# Side-chain chemistry at a nanobody interface with killer suppression protein

Covering a surface where nonpolar and charged groups lie close together is a chemical problem: a binder must bury the former without stripping water from the latter and leaving them unpartnered. The killer suppression protein from the Terrabacteria group presents such a site, built from helices, a short N-terminal strand and loops. The binder is a 113-residue nanobody (VHH). All structures and binding effects described here are computed, with no experimental measurement behind them.

Target sequence, possibly one domain of the protein: MELTFATARLQRLFESQRELCRIHGGRCAKKLMTRLADLVAAPTLDEFRRLPGRCHELDGNRRGQLALDVEGGRRLIFSPNGSNIRRADGGLDWALVESVCVLEVVDYHD

Starting nanobody: QVQLVESGGGLVQPGRSLRLSCAASGYTGNFIVMAWYRQAPGKQRELVASILFNYFTNYADSVKGRFTISRDNGKNTVYLQMNSLKPEDTAVYYCNVLGGNYWGQGTQVTVSS

Co-folded model of the target and the binder:
């Protein structure tokens, strides 16, 4: 599916293998890129759900965002792009999500 | 409007090599992802290889160790080096960008003795 980034700064970080490794370490940087590659390869978010990383929807202040486990307590936070991706009850229909936006990498202090 | 032009396909004997190229135009930035797909007659289109930016690559199991995806640094041109070609690699090869939103017309690769 399509992959976008929320900010130019975040995109530039991922564009630089050196900087991504410097900030997150080599293992985490490789896992981050593996997660992005899995998102690209999956036709919809529903197919992606079956892959490792415990992809799930967030609530509270992050309602409408999703989390994906990466490495060492770090998570990739992203949101679905597009319109008409909701069920009649207002819930997200994962099978209709064909584009996602990377929002941030969250760190739990490792 | 984005345009994709594939080239480098042809008829080759098993065990030979081909190099596919795809030039993307009509986009003012770099694509985050560029990929090669293939479709054999009567089969679904399948991912062959992808490259995120210019450094992070992924391959289908059937082509690992034989095919190499690459792109020019800062350019919207992607390549597929196909070594040790097999009859099973016979297909139309498609260039793709932005995770499937833009497609080329395809280039035929035929591996036959």
């Amino acid at each position: 599916m399509e992959l976008t980034f929320a900010t130019a700064r975040l995109q530039r970080l991922f564009e630089s293998q050196r900087e991504l490794c410097r900030i997150h370490g080599g293992r985490c940087a490789k896992k981050l890129m593996t997660r992005l590659a899995d998102l690209v390869a999956a036709p919809t978010l529903d197919e992606f759900r079956r892959l490792p990383g415990r992809c799930h929807e967030l609530d509270g202040n992050r309602r409408g965002q999703l989390a994906l486990d990466v490495e060492g307590g770090r998570r990739l936070i992203f949101s679905p792009n597009g319109s008409n991706i909701r069920r009649a009850d207002g819930g997200l229909d994962w099978a209709l999500v064909e584009s996602v936006c990377v929002l941030e990498v969250v760190d739990y202090h490792d | 409007q984005v345009q994709l032009v594939e080239s480098g396909g042809g008829l080759v004997q098993p065990g030979r090599s081909l190099r596919l190229s795809c030039a993307a135009s009509g986009y003012t930035g770099n694509f985050i992802v560029m990929a090669w797909y293939r479709q054999a007659p009567g089969k679904q289109r399948e991912l062959v290889a992808s490259i995120l930016f210019n450094y992070f690559t992924n391959y289908a199991d059937s082509v690992k160790g034989r095919f190499t995806i690459s792109r020019d640094n800062g350019k919207n041109t992607v390549y597929l080096q196909m070594n040790s070609l097999k009859p099973e690699d016979t297909a139309v090869y498609y260039c793709n960008v932005l995770g499937g939103n833009y497609w080329g017309q395809g280039t035929q690769v035929t591996v036959s003795s």

Numbering is sequential along each chain and follows no antibody scheme. Each round makes substitutions in the parent sequence, the best nanobody so far, and is compared with it.

At the start, the binder's CDR2 residues Leu52, Phe53, Tyr55 and Phe56 surround target Met33. In CDR1, Ile32 lies against target Leu3, Phe5 and Gln11, and Val33 against target Val40. Asn101 of CDR3 hydrogen-bonds to target Glu2.

## The Met33 patch and the N-terminal strand

In round 1, the model suggests that L52I/F53W leaves affinity lower than before. Binder Ile52 meets target Met33, Leu36 and Ala37, just as leucine does. Trp53 retains the phenylalanine's contacts with target Phe5, Phe14, Glu15 and Met33 and adds a hydrogen bond to Glu15. The contacts do not explain the decline, and the parent sequence stays.

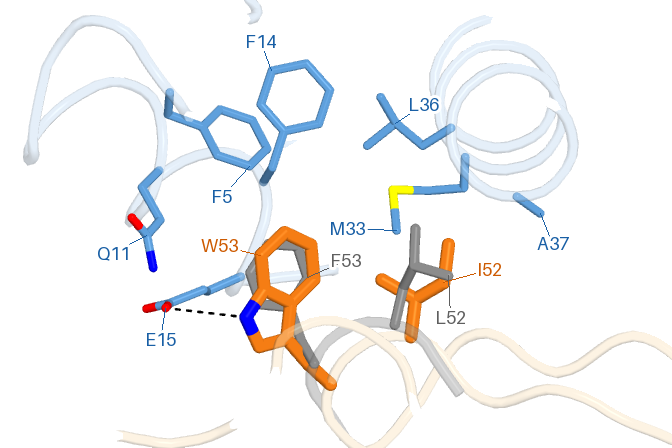
L52I/F53W near target Phe5, Phe14, Glu15, Met33 and Leu36, with old side chains gray, new ones orange and target residues blue. Only one of the repeated predictions is pictured each time, with dashes for its possible hydrogen bonds; the text goes by what most predictions agree on, which may be fewer bonds.

In round 2, L98N seems to help predicted binding. The CDR3 leucine only grazes target Glu2, whereas Asn98 forms a main-chain hydrogen bond with the backbone of target Leu3. Binder Tyr27 also gains a hydrogen bond to target Glu2, and binder Phe53 reaches target Gln11. Since the bond at 98 joins two backbones, asparagine probably acts indirectly, letting the loop settle against the strand. L98N is carried forward.

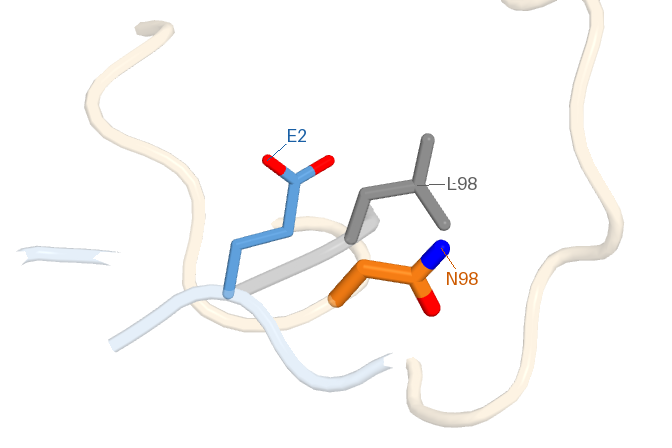
L98N beside target Glu2.

In round 3, F53Y/N98S is predicted to be strongly unfavorable for binding. The nanobody shifts, and its Tyr53 gives up target Phe5, Gln11 and Glu15, lying against Gln17 and Met33 and hydrogen-bonding to the Phe14 backbone. Binder Ser98 loses the bond to target Leu3, while Tyr27 moves from target Glu2 to Glu15. The grip on the strand appears to slip, though either substitution could be responsible. Neither is kept.

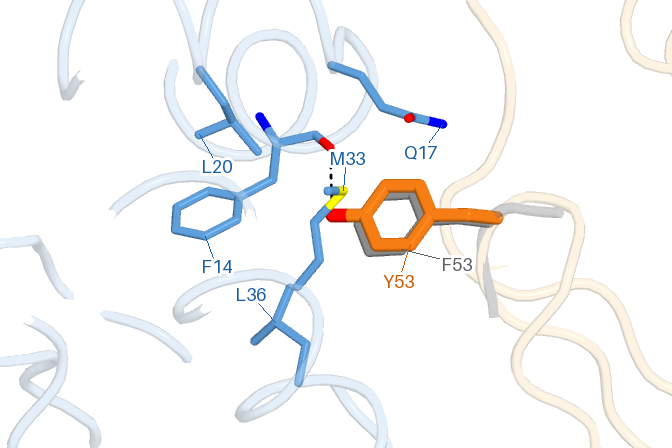
F53Y with target Phe14, Gln17 and Met33, the old binder laid onto the new pose.

For round 4, L52R/F53Y, the computed call is that binding is down. In a different pose, binder Arg52 forms a salt bridge with target Asp38 and keeps Ala37, but leaves Met33 and Leu36. Binder Tyr53 retains only target Met33. An ion pair seems a poor exchange for this much nonpolar contact, and the parent sequence is unchanged.

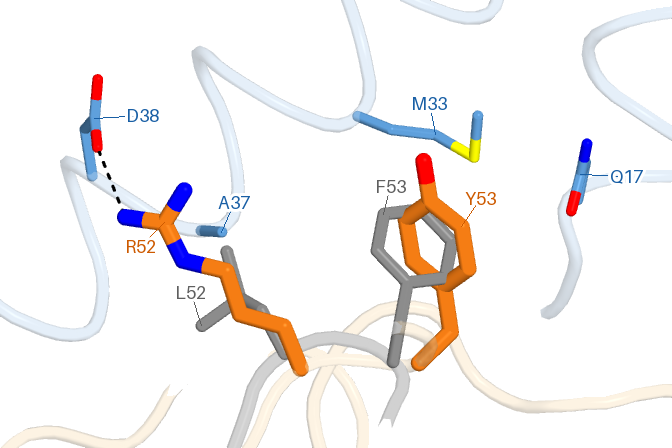
L52R/F53Y with target Met33, Ala37 and Asp38, the old binder laid onto the new pose.

## The surface around Gln11, Phe14 and Glu15

In round 5, the binder with I32S/Y55W/N58R should, by prediction, bind about as avidly as the parent sequence. Its Ser32 replaces the isoleucine's packing against target Leu3, Phe5 and Gln11 with a hydrogen bond to Gln11. Trp55 preserves the bond to the target's Phe14 backbone and trades Glu15 for Leu20. Arg58, where asparagine hardly reaches target Ala37, rests against that residue and pairs with Asp38. Gains and losses may cancel, and the set is not adopted.

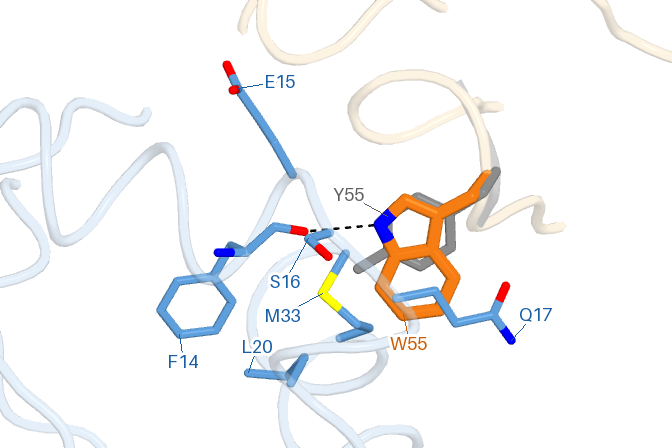
Y55W among target Phe14, Glu15, Gln17, Leu20 and Met33.

In round 6, modelled affinity after L52Y stands far below that of the parent sequence. The binder's tyrosine keeps target Met33 and Leu36, loses Ala37 and hydrogen-bonds to the Phe14 backbone. Meanwhile, binder Tyr27 loses target Glu2, and binder Ile32 leaves target Leu3 and Gln11 for Glu15. This single substitution suggests that a long, rigid ring fits poorly in the leucine's place and disturbs CDR1. Leu52 stays.

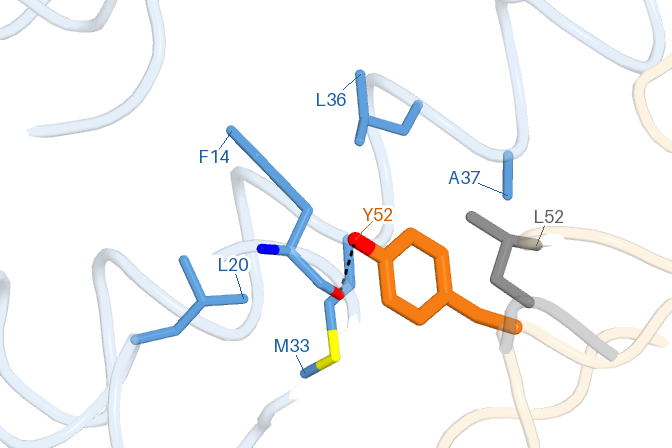
L52Y with target Phe14, Met33, Leu36 and Ala37.

In round 7, the model suggests that N30R/I32L lowers affinity. Binder Arg30 forms a salt bridge with target Glu15, where asparagine merely brushes Gln11, but Leu32 holds only target Leu3, losing Phe5 and Gln11. The hydrogen bonds from binder Tyr27 and Asn98 to the target's strand also disappear. The new charge pair apparently fails to compensate, and both substitutions are dropped.

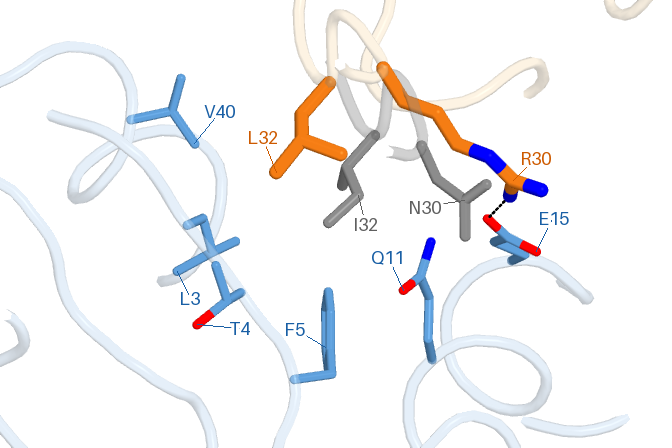
N30R/I32L near target Leu3, Phe5, Gln11 and Glu15.

In round 8, Y27D/Y55F seems to hurt predicted binding severely. Binder Asp27 loses the hydrogen bond to target Glu2, whose like charge may repel it. Binder Phe55 still lies against target Glu15, Gln17 and Met33 but, lacking a hydroxyl, loses the bond to the Phe14 backbone. Two polar anchors vanish together, so their shares cannot be separated. The parent sequence is retained.

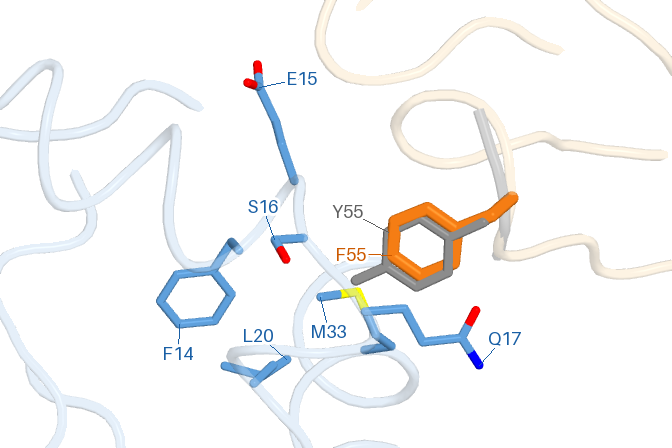
Y55F among target Phe14, Glu15, Gln17 and Met33.

## The Val40–Ala41 patch and the CDR2 aromatics

In round 9, V33I/F53Y is computed to be highly unfavorable for binding. In the parent sequence, Val33 touches target Val40 and Phe53 sits among target Phe5, Phe14 and Met33. The variant cannot be placed reliably, so its contacts are unknown, and it is set aside. Every variant with Tyr53 so far fares worse, hinting that a hydroxyl is unwelcome there, although the change is never made alone.

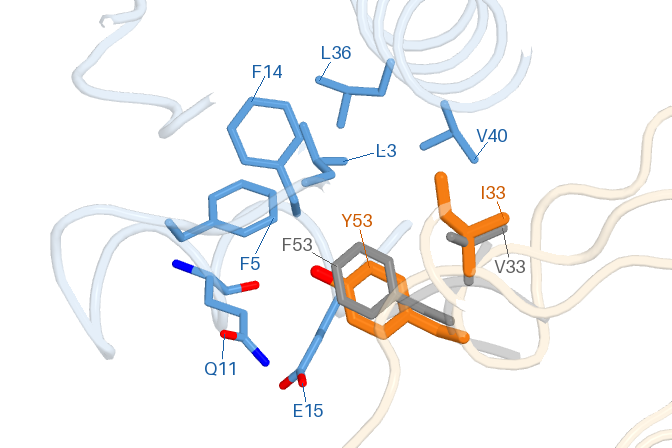
V33I/F53Y near target Phe5, Phe14, Leu36 and Val40, the variant laid onto the earlier design's pose.

For round 10, I32S/V33L, the predicted call is that binding is up. Binder Ser32 gives up the isoleucine's packing and only skims target Leu3 and Val40, while the longer Leu33 covers target Ala41 as well as Val40. The backbone bond of binder Asn98 moves from target Leu3 to Met1, and binder Tyr55 gains target Ser16. A small residue at 32 may let the leucine cover this nonpolar patch more fully, but neither change is isolated. Both enter the parent sequence.

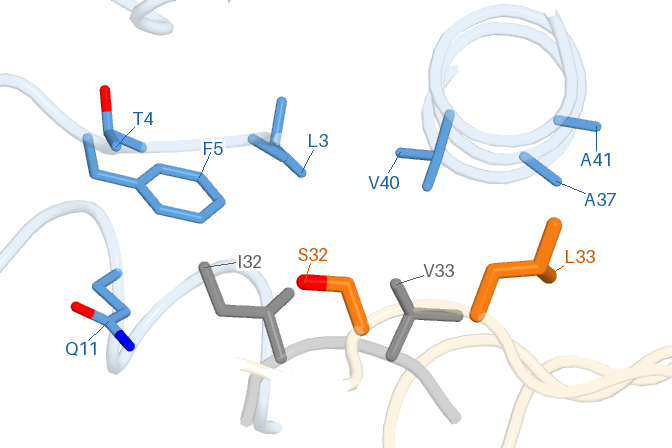
I32S/V33L with target Leu3, Phe5, Val40 and Ala41.

In round 11, the binder with Y55W is expected to bind roughly as avidly as the parent sequence. Tryptophan keeps the hydrogen bond to the target's Phe14 backbone, along with Gln17 and Met33, and exchanges Glu15 and Ser16 for Leu20. Binder Phe56 loses target Ala37. The indole NH can plausibly stand in for the tyrosine hydroxyl, making the rings nearly equivalent. Tyr55 remains.

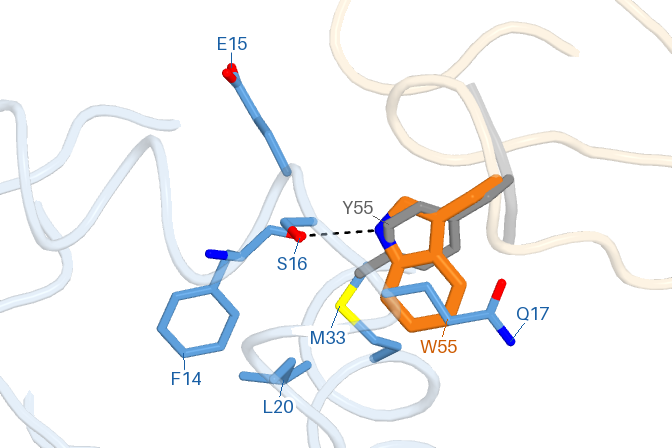
Y55W with target Phe14, Glu15, Ser16, Gln17, Leu20 and Met33.

In round 12, computed affinity after L33V/F53S/G99A falls far below that of the parent sequence. The substitutions shorten the side chain covering target Val40 and Ala41, remove the ring beside target Phe5, Phe14 and Met33, and add a methyl group in CDR3. No dependable pose emerges. Loss of the ring is a plausible but unisolated cause, and the variant is discarded.

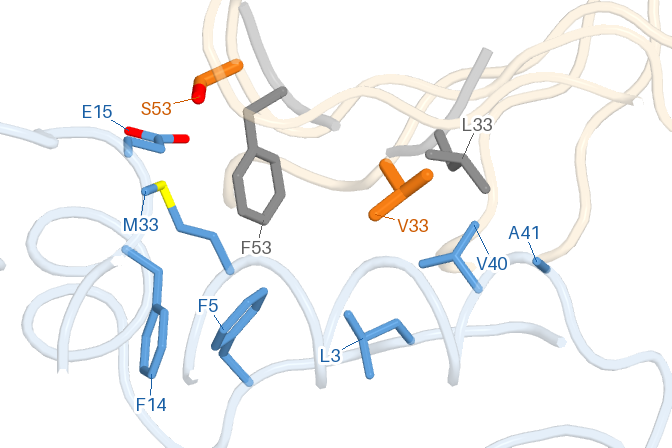
L33V/F53S near target Phe5, Phe14, Met33, Val40 and Ala41.

In round 13, the model suggests that Y55T/F56W leaves affinity much lower than before. Binder Thr55 hydrogen-bonds to the backbone of target Glu15 instead of Phe14 and loses the tyrosine's packing. Binder Trp56 keeps target Met33 but leaves Lys30, Thr34 and Ala37 for Gln17 and Ala29. The larger ring seems to drift toward the vacated space, uncovering part of the helix. Neither substitution is kept.

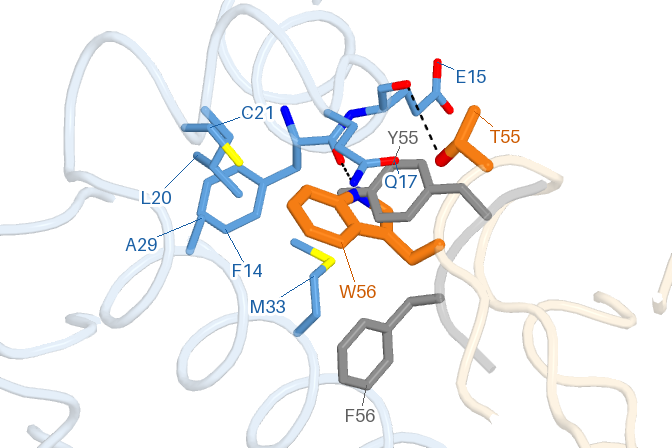
Y55T/F56W with target Phe14, Glu15, Gln17, Ala29 and Met33.

In round 14, Y55W/N58T seems to matter little for predicted binding. Binder Trp55 again bonds to the target's Phe14 backbone and reaches Leu20, this time retaining Glu15. Binder Thr58 makes no lasting contact, but the asparagine it replaces scarcely touches target Ala37, so there is probably little to lose. The parent sequence stands.

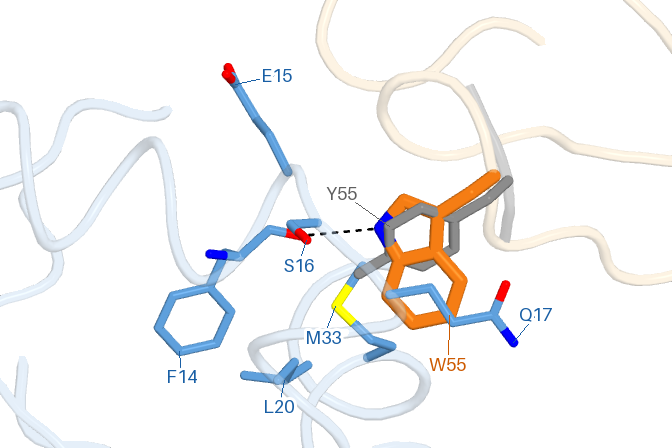
Y55W beside target Phe14, Glu15, Gln17, Leu20 and Met33.

In round 15, L33N/F56N is modelled as very unfavorable for binding. Binder Asn33 hardly reaches target Val40 and Ala41, Asn56 loses the ring's contacts with target Lys30, Met33, Thr34 and Ala37, and the nanobody adopts another pose. Small polar amides are likely poor covers for these largely nonpolar surfaces. The pair is not retained.

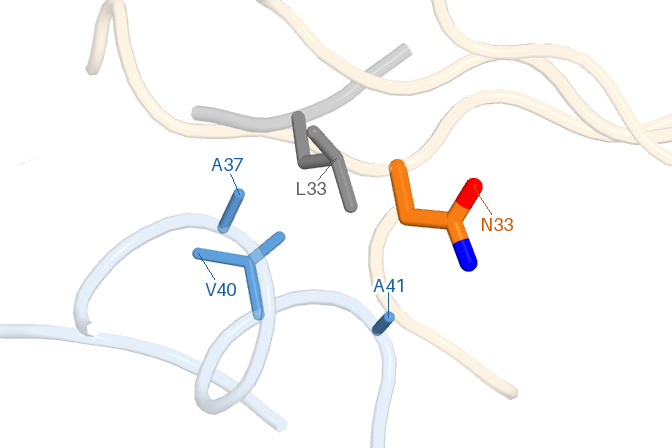
L33N near target Ala37, Val40 and Ala41.

## CDR1, CDR3 and the rim of the site

For round 16, Y27R/F56Y/N98F, the computed call is that binding is sharply down. In a changed pose, binder Arg27 abandons target Glu2 for a salt bridge with Glu15, and Tyr56 leaves target Lys30 and Met33 and hydrogen-bonds to Asp38. Binder Phe98 loses the backbone bond to target Met1 and lies among Leu3, Phe5, Phe14, Glu15 and Leu36. That is largely the site of Phe53 in the parent sequence, so the rings may compete. None of these changes is adopted.

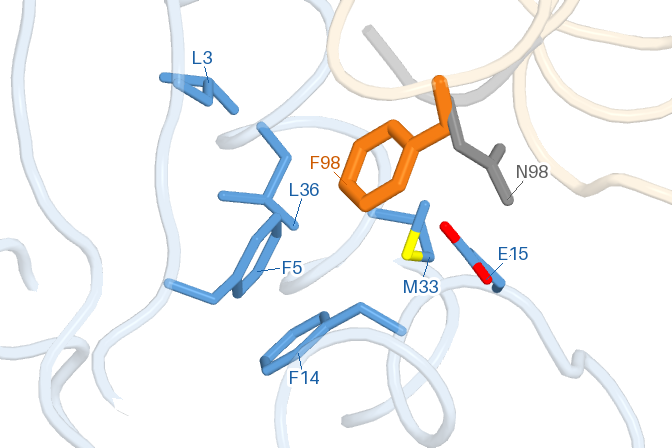
N98F with target Leu3, Phe5, Phe14 and Leu36, the old binder laid onto the new pose.

In round 17, the binder with Y27S/Y55A is predicted to bind far less avidly than the parent sequence. Its Ser27 loses target Glu2, and Ala55 only grazes target Gln17, without the bond to Phe14. Binder Phe53 also loses target Met33. Both replacements appear too short to reach the tyrosines' partners, and both tyrosines stay.

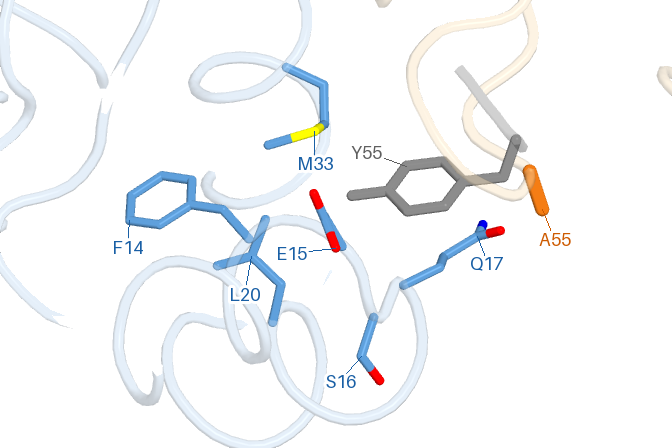
Y55A with target Phe14, Glu15, Gln17 and Met33.

In round 18, predicted affinity after G99L stands far below that of the parent sequence. The binder's glycine lightly touches target Val40, Ala41 and Pro43. Leucine makes firmer contact with Ala41, but the hydrogen bonds from binder Tyr27 to target Glu2 and from binder Asn98 to target Met1 are lost. Glycine may supply the clearance or backbone geometry that CDR3 needs, and it is retained.

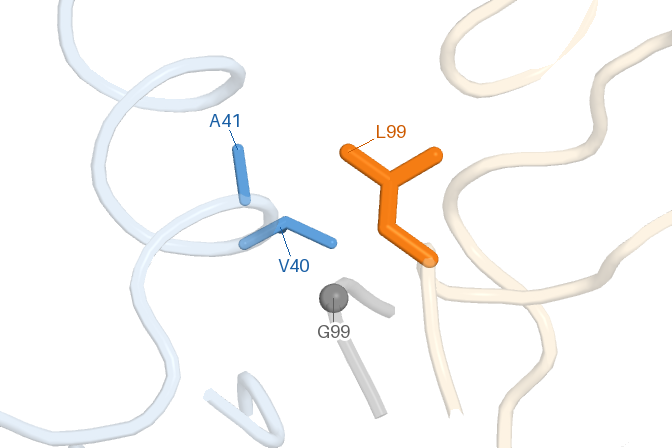
G99L beside target Val40 and Ala41.

In round 19, the model suggests that Y55W/N58R/G100T leaves affinity higher than before. Binder Trp55 keeps the bond to target Phe14 and adds Leu20, Arg58 forms a salt bridge with target Asp38, and Thr100, like glycine, makes no persistent contact. Binder Asn30 gains a backbone hydrogen bond to target Glu2, and binder Phe53 reaches target Leu3. Y55W alone is about neutral, as is the round 5 set containing both it and N58R, so the gain cannot be assigned to one substitution. All three are carried forward.

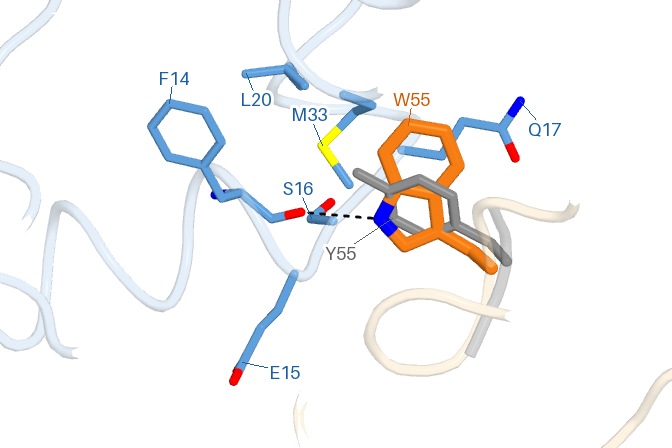
Y55W against target Phe14, Glu15, Gln17, Leu20 and Met33.

## The interface as a whole

The round 19 nanobody is the best overall. It carries I32S/V33L/Y55W/N58R/L98N/G100T, has a confidently modelled interface and is predicted to bind far better than the starting design.

Final nanobody: QVQLVESGGGLVQPGRSLRLSCAASGYTGNFSLMAWYRQAPGKQRELVASILFNWFTRYADSVKGRFTISRDNGKNTVYLQMNSLKPEDTAVYYCNVNGTNYWGQGTQVTVSS

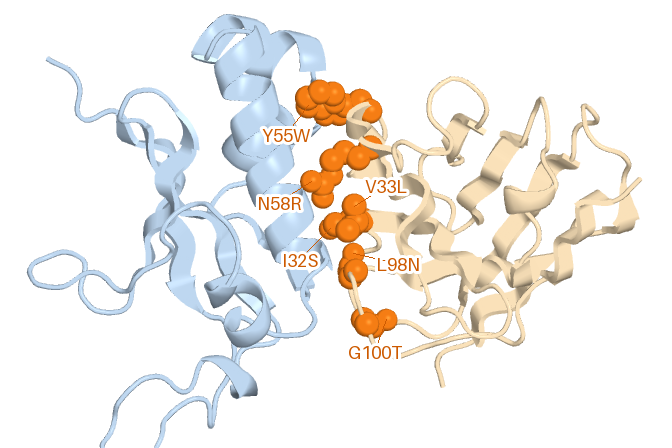
The final complex, with the target pale blue, the binder pale orange and side chains that differ from the start as orange spheres.

The predictions favor a nonpolar CDR2 core around target Met33. That means leucine at binder position 52 against target Leu36 and Ala37, phenylalanine at 53 against target Leu3, Phe5 and Phe14, and phenylalanine at 56 along the helix from target Lys30 to Ala37. Position 55 suits an aromatic hydrogen-bond donor, tyrosine or tryptophan, for the target's Phe14 backbone.

Around this core, they favor binder Ser32 with Leu33 over target Val40 and Ala41, and Tyr27, Asn30 and Asn98 at the target's N-terminus, with glycine at 99. Arg58 fits opposite target Asp38, although its own contribution, like that of Thr100, is unresolved. The predictions disfavor tyrosine at 52 and leucine at 99 and, on the evidence of combined substitutions, tyrosine at 53 and small or polar replacements for the aromatic rings. Above all, they argue against gaining a salt bridge or hydrogen bond at the expense of the core packing or the hold on the N-terminal strand.